Scientist: The target is a DsrE family protein from Halobacteriales: MQVVFHHARREEAEHVLANVENLLGDDTVAVEDVAVVANADGVRTLTARSEHAIRVRTLREDDGVRFAACRNSLRSRDIEASALADGVETVPAGVGELARLQDDGYGYVKD

The starting nanobody, numbered sequentially like the target, is: EVQLVESGGGLVQAGGSLRLSCVASGIKNIGYSLAWYRQPPGNERDWVATIALRLIDYADSVKGRFTVSRDNAKNTLYLQMNSLEPEDTATYYCWDKRRDIWGQGTLVTVSS

Colleague: All structures and binding outcomes here are computer predictions, not measurements.

Scientist: What does A52G+R99K do? Binder A52, in CDR2, rests against target D63, and R99, in CDR3, forms a salt bridge with target D27.

Colleague: It is predicted to be highly damaging, with no reliable binding pose. Glycine may loosen CDR2, and lysine may not reproduce arginine's geometry, but their effects cannot be separated.

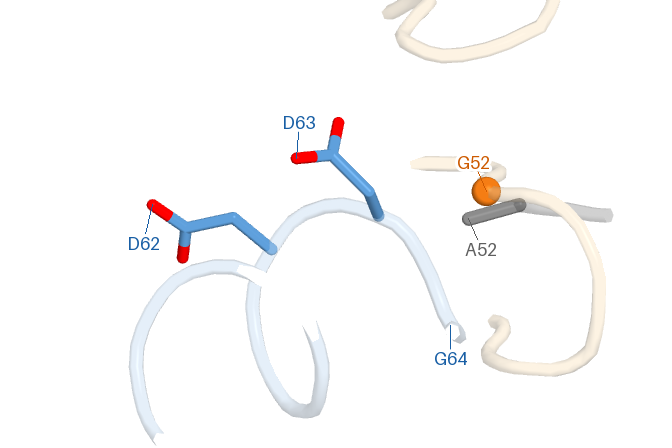
A52G beside target D62, D63 and G64, with the old side chain gray, the new one orange and target residues blue. The close-ups each come from a single predicted structure, whose polar contacts are dashed; the text goes by what most predictions agree on, which may be fewer bonds.

Scientist: And N29Y+Y32H, in CDR1? N29 hydrogen-bonds to the target's D27 backbone and touches V29 and A30. Y32 contacts target L24 and hydrogen-bonds to D63.

Colleague: This pair is predicted to be advantageous and becomes the template. Y29 gives up the hydrogen bond but lies along the target loop at T28, V29 and A30, while H32 keeps its predecessor's contacts. Binder S33 gains a hydrogen bond to the target's D62 backbone, and binder L53 reaches D63. Broader loop coverage and a closer fit may both contribute.

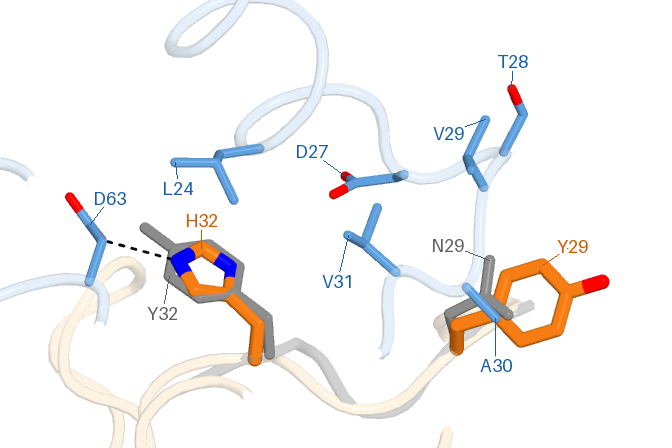
N29Y+Y32H with target L24, D27 through V31, and D63.

Scientist: What about S33W+L55F? S33 has that new hydrogen bond, and L55, in CDR2, leans on target G64.

Colleague: The prediction is strongly damaging. W33 contacts target D62 and D63 without the hydrogen bond, and F55 only grazes the surface. Binder R54 loses its bond to target Q2 and nears the similarly charged R66. The added bulk may displace CDR2.

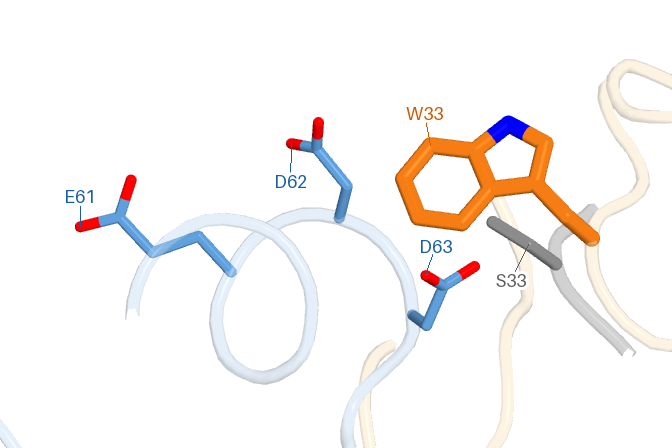
S33W beside target E61, D62 and D63.

Scientist: Consider A52V+L55D+R99S, at the residues touching target D63, G64 and D27, respectively.

Colleague: No dependable pose emerges, and the variant is predicted to be severely damaging. Removing a positive charge and adding a negative one plausibly suits this acidic surface poorly.

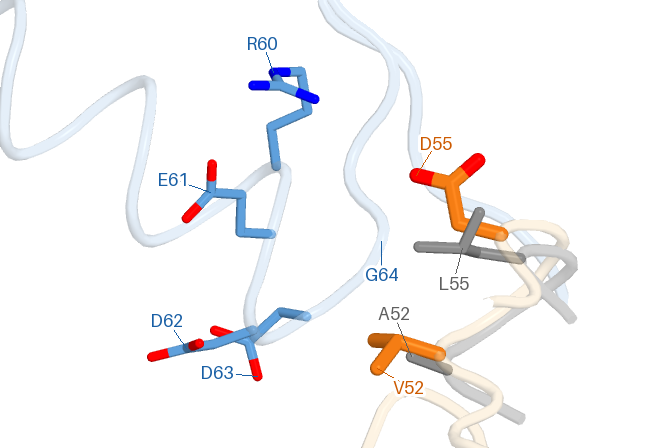
A52V+L55D near target R60 through G64.

Scientist: How does K28N+A52G fare? K28, in CDR1, only brushes target D27 and T28, while A52 meets D63.

Colleague: It is predicted to be very damaging, leaving the pose uncertain. Both variants containing A52G fare badly, which casts suspicion on glycine without isolating it.

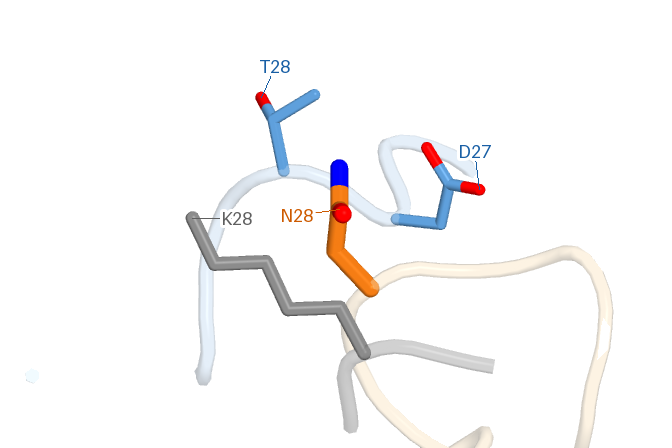
K28N beside target D27 and T28.

Scientist: And Y29L+R99F? Y29 covers target T28 through A30, and R99 pairs with D27.

Colleague: The model finds no convincing pose and predicts a highly damaging change. Leucine lacks tyrosine's flat ring, and phenylalanine cannot form a salt bridge, so either loss could matter.

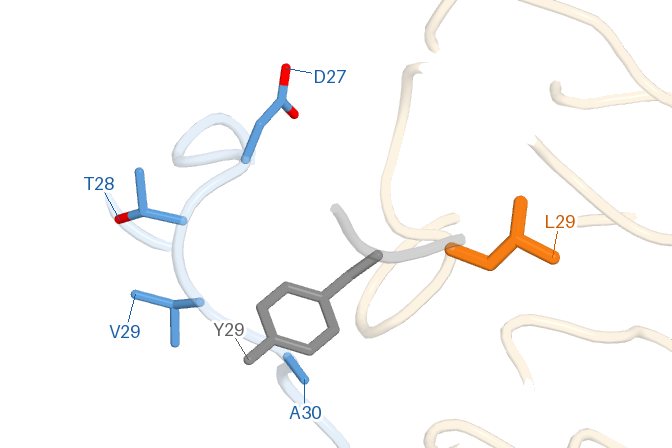
Y29L near target D27 through A30, laid onto the earlier design's pose.

Scientist: What if those residues, with the same contacts, undergo Y29I+R99V?

Colleague: That too is predicted to be strongly damaging, without a trustworthy pose. Two branched hydrophobic side chains may be poor partners for this partly polar loop.

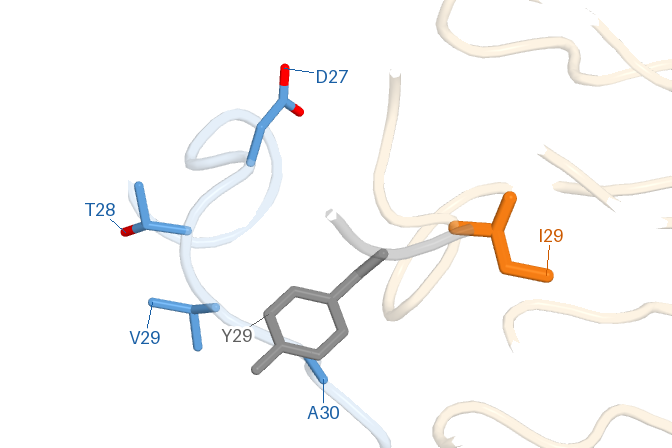
Y29I near target D27 through A30, superimposed on the earlier design's pose.

Scientist: Take K28A+Y29F+H32Y. K28 grazes the target loop, Y29 lies along it, and H32 contacts target L24 and hydrogen-bonds to D63.

Colleague: Together they are predicted to be severely damaging. A28 hardly touches the target, F29 shifts toward D27, and Y32 abandons D63 to bond with the target's V29 and V31 backbone. Binder L53 loses target L24, V31 and E32. Since Y32 reaches D63 in the starting design, its placement probably depends on its neighbors.

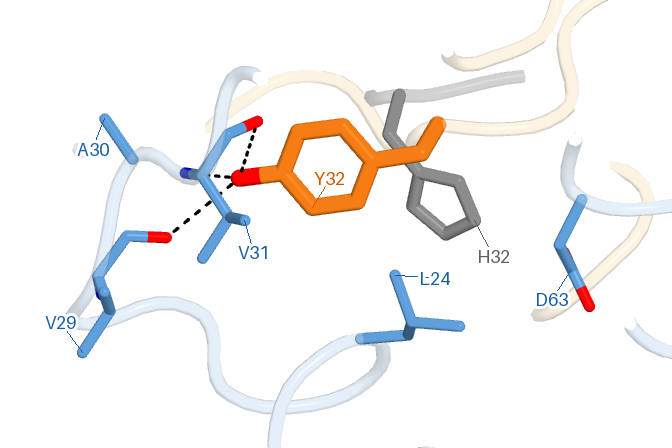
H32Y with target L24, V29, A30, V31 and D63.

Scientist: What about L53I+L55V in CDR2? L53 nestles among target L24, V31 through V34, and D63 through V65. L55 touches G64.

Colleague: This is predicted to be highly damaging. I53 retains packing only with target D33 and V34, although its backbone bonds to D63, and V55 scarcely makes contact. Binder H32 and R54 lose their hydrogen bonds. Branching next to the backbone may prevent the fit that leucine achieves.

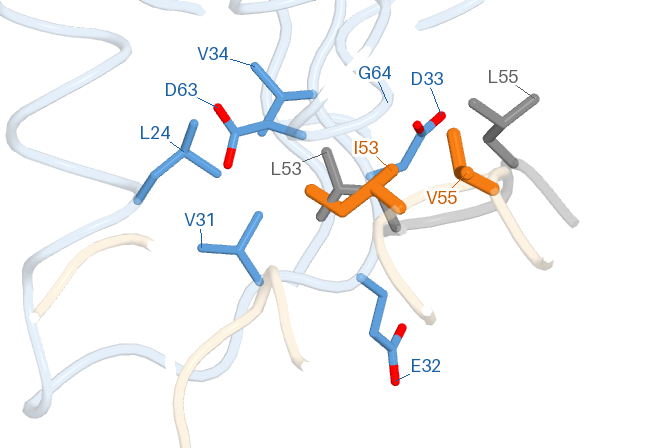
L53I+L55V with target L24, V31 through V34, D63 and G64.

Scientist: And Y29W+L53I+R99K? The old residues cover the target loop, fill that pocket and pair with target D27, respectively.

Colleague: The predicted effect is very damaging, with no well-defined pose. Isoleucine is again suspect, but the larger ring or the lysine could also be responsible.

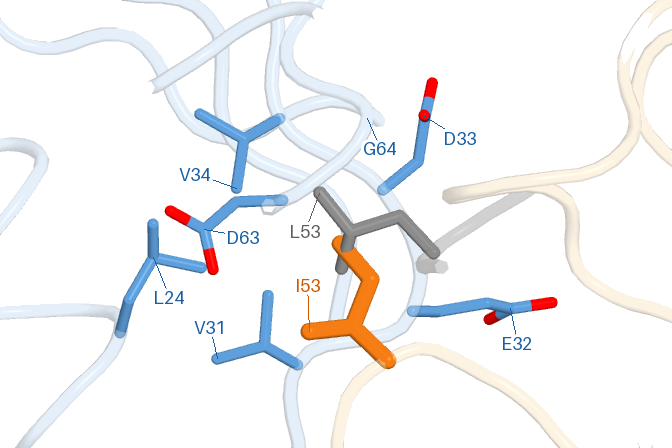
L53I among target L24, V31 through V34, D63 and G64.

Scientist: How about R54K+R98K? R54, in CDR2, hydrogen-bonds to target Q2 and rests on D33, both in strands. R98, in CDR3, skims target L24 and G25.

Colleague: These replacements are predicted to be advantageous, giving a new template. K54 preserves both contacts, while K98 forms a salt bridge with D63 on the target helix. That bridge is a plausible reason, though neither replacement appears alone.

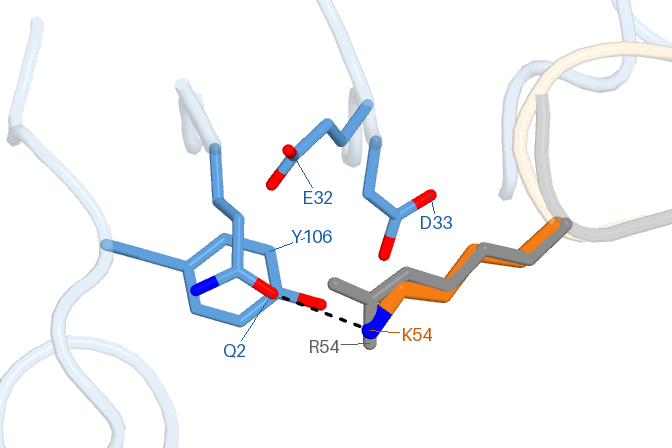
R54K with target Q2, E32, D33 and Y106.

Scientist: What does A52K+L55K do, where A52 touches target D63 and L55 touches G64?

Colleague: It is predicted to be tolerated, with little net change, so the template stays. K52 hydrogen-bonds to the target's E61 backbone and contacts D62. However, K55 sits near positively charged target R60, and binder K97 loses packing against D62. Gains and losses may cancel.

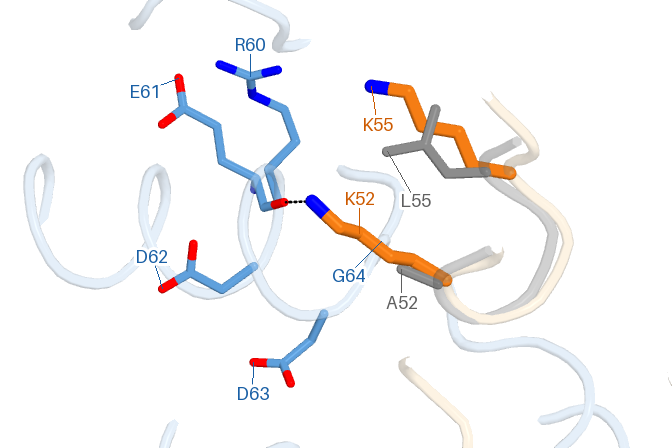
A52K+L55K beside target R60 through G64.

Scientist: And Y29A+K97Q? Y29 spans target T28 through A30, and K97, in CDR3, has a salt bridge with target D62.

Colleague: The pair is predicted to be strongly damaging, and the nanobody shifts position. A29 reaches only target A30, while Q97 hardly meets D62. Losing both loop coverage and a charge pair probably explains it.

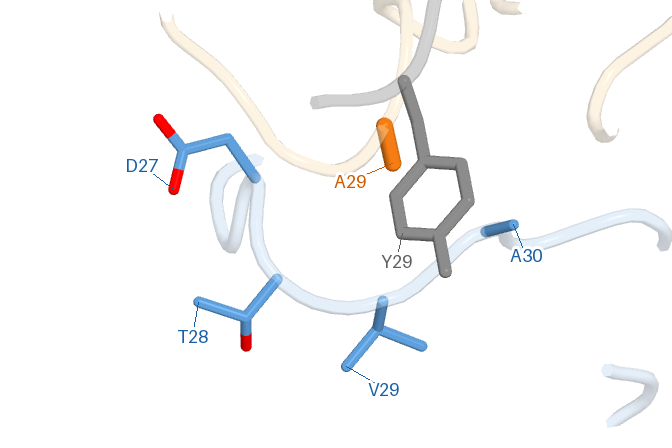
Y29A beside target D27 through A30.

Scientist: What of Y29F+K54H? Y29 lies on that loop, and K54 engages target Q2 and D33.

Colleague: It yields no reliable pose and is predicted to be highly damaging. Phenylalanine lacks tyrosine's hydroxyl, though no contact establishes a role for that group. Histidine, shorter than lysine and mostly neutral, may suit the target strands less well.

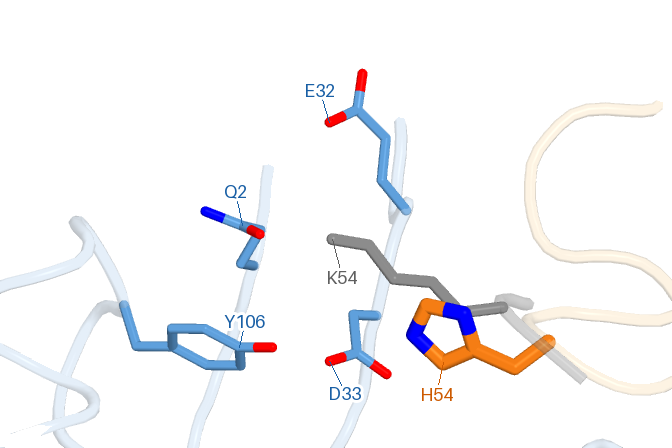
K54H with target Q2, E32, D33 and Y106.

Scientist: Consider H32K+A52N. Both old residues contact target D63, and H32 also touches L24.

Colleague: The variant is predicted to be damaging, though more moderately. K32 keeps target L24 but turns from D63 toward V31 and the D26 and V29 backbone. N52 touches D63 and bonds to the D62 backbone, while binder S33 loses its bond there and L53 loses D63 and G64. The new hydrogen bonds apparently fail to compensate.

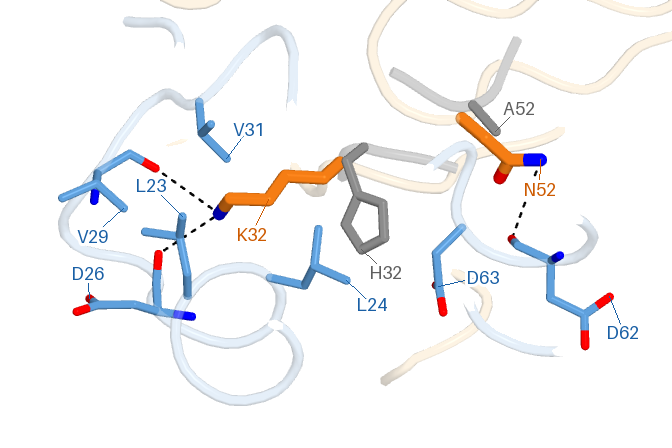
H32K+A52N with target L24, D26, V29, V31, D62 and D63.

Scientist: And A52K+L55K+R99H? A52 and L55 touch target D63 and G64, while R99 in this template only brushes D27.

Colleague: This combination is predicted to be advantageous and becomes the template. K52 and K55 sit as in the earlier lysine pair, and H99 hydrogen-bonds to target D27. Binder K98 now forms a salt bridge with D27, bonds to the L24 backbone and touches G25, although binder S33 and K97 lose their bonds to D62. Because A52K+L55K alone is neutral, R99H makes the difference in this background, perhaps by letting CDR3 settle around D27.

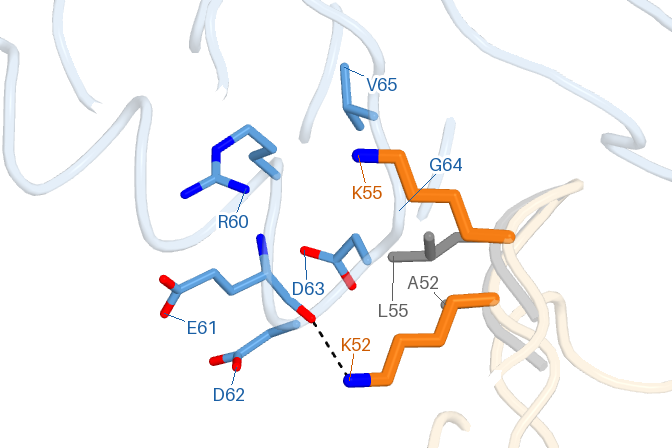
A52K+L55K beside target R60 through V65.

Scientist: What about Y29Q+K52G? Y29 covers target T28 through A30, and K52 holds the target's E61 backbone and D62.

Colleague: The prediction is severely damaging, with the pose unresolved. Removing the ring and the lysine side chain may weaken two separate footholds.

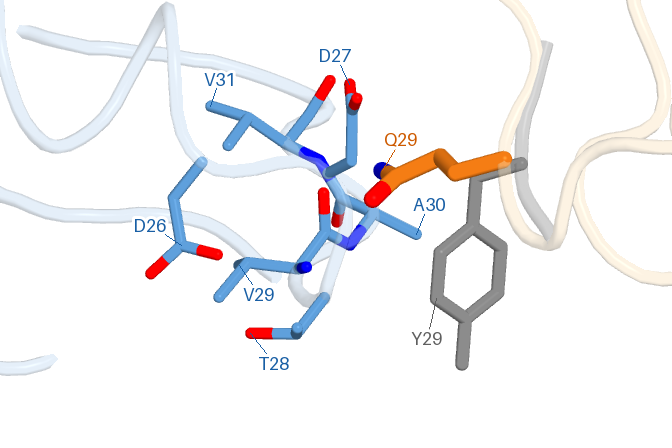
Y29Q near target D26 through V31, placed on the earlier design's pose.

Scientist: And S33G+K54V? S33 now only grazes target D62, while K54 still engages Q2 and D33.

Colleague: This is predicted to be very damaging, again without a credible pose. Valine cannot supply lysine's side-chain hydrogen bond, and glycine may make CDR1 too flexible.

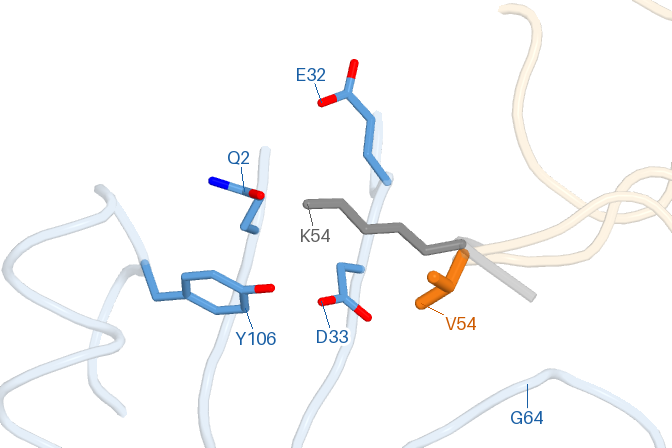
K54V with target Q2, E32, D33, G64 and Y106.

Scientist: Which design is best overall?

Colleague: The template carrying N29Y+Y32H+A52K+R54K+L55K+R98K+R99H. It is predicted to bind far better than the starting nanobody, with a confidently modelled interface.

Its sequence is: EVQLVESGGGLVQAGGSLRLSCVASGIKYIGHSLAWYRQPPGNERDWVATIKLKKIDYADSVKGRFTVSRDNAKNTLYLQMNSLEPEDTATYYCWDKKHDIWGQGTLVTVSS

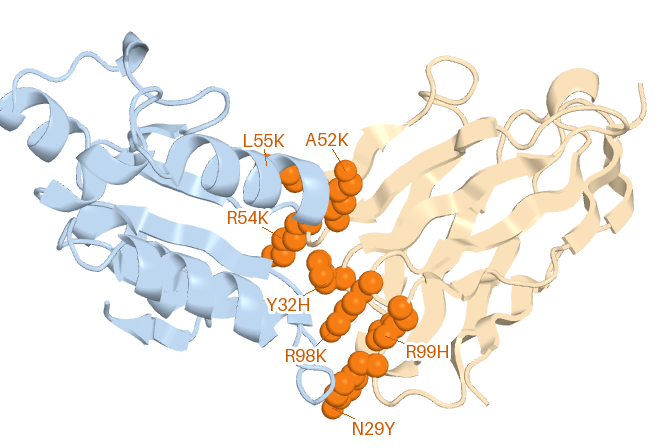
The final complex, with the target pale blue, the binder pale orange and side chains that differ from the start as orange spheres.

Scientist: So what does this target want from a binder?

Colleague: The predictions favor a hydrophobic anchor ringed by polar and positive side chains. Binder L53 fills the pocket around target L24, V31, V34 and V65, while Y29 covers the T28–A30 loop. H32 hydrogen-bonds to target D63, K54 engages Q2 and D33, and K98 and H99 converge on D27. K52 and K55 are accommodated, but show no benefit as a pair alone.

The predictions disfavor losing tyrosine at binder position 29, isoleucine at 53, glycine at 52, tryptophan at 33, and removing the positive charge at 54. Each of those changes comes with other replacements, so these cautions remain inferences.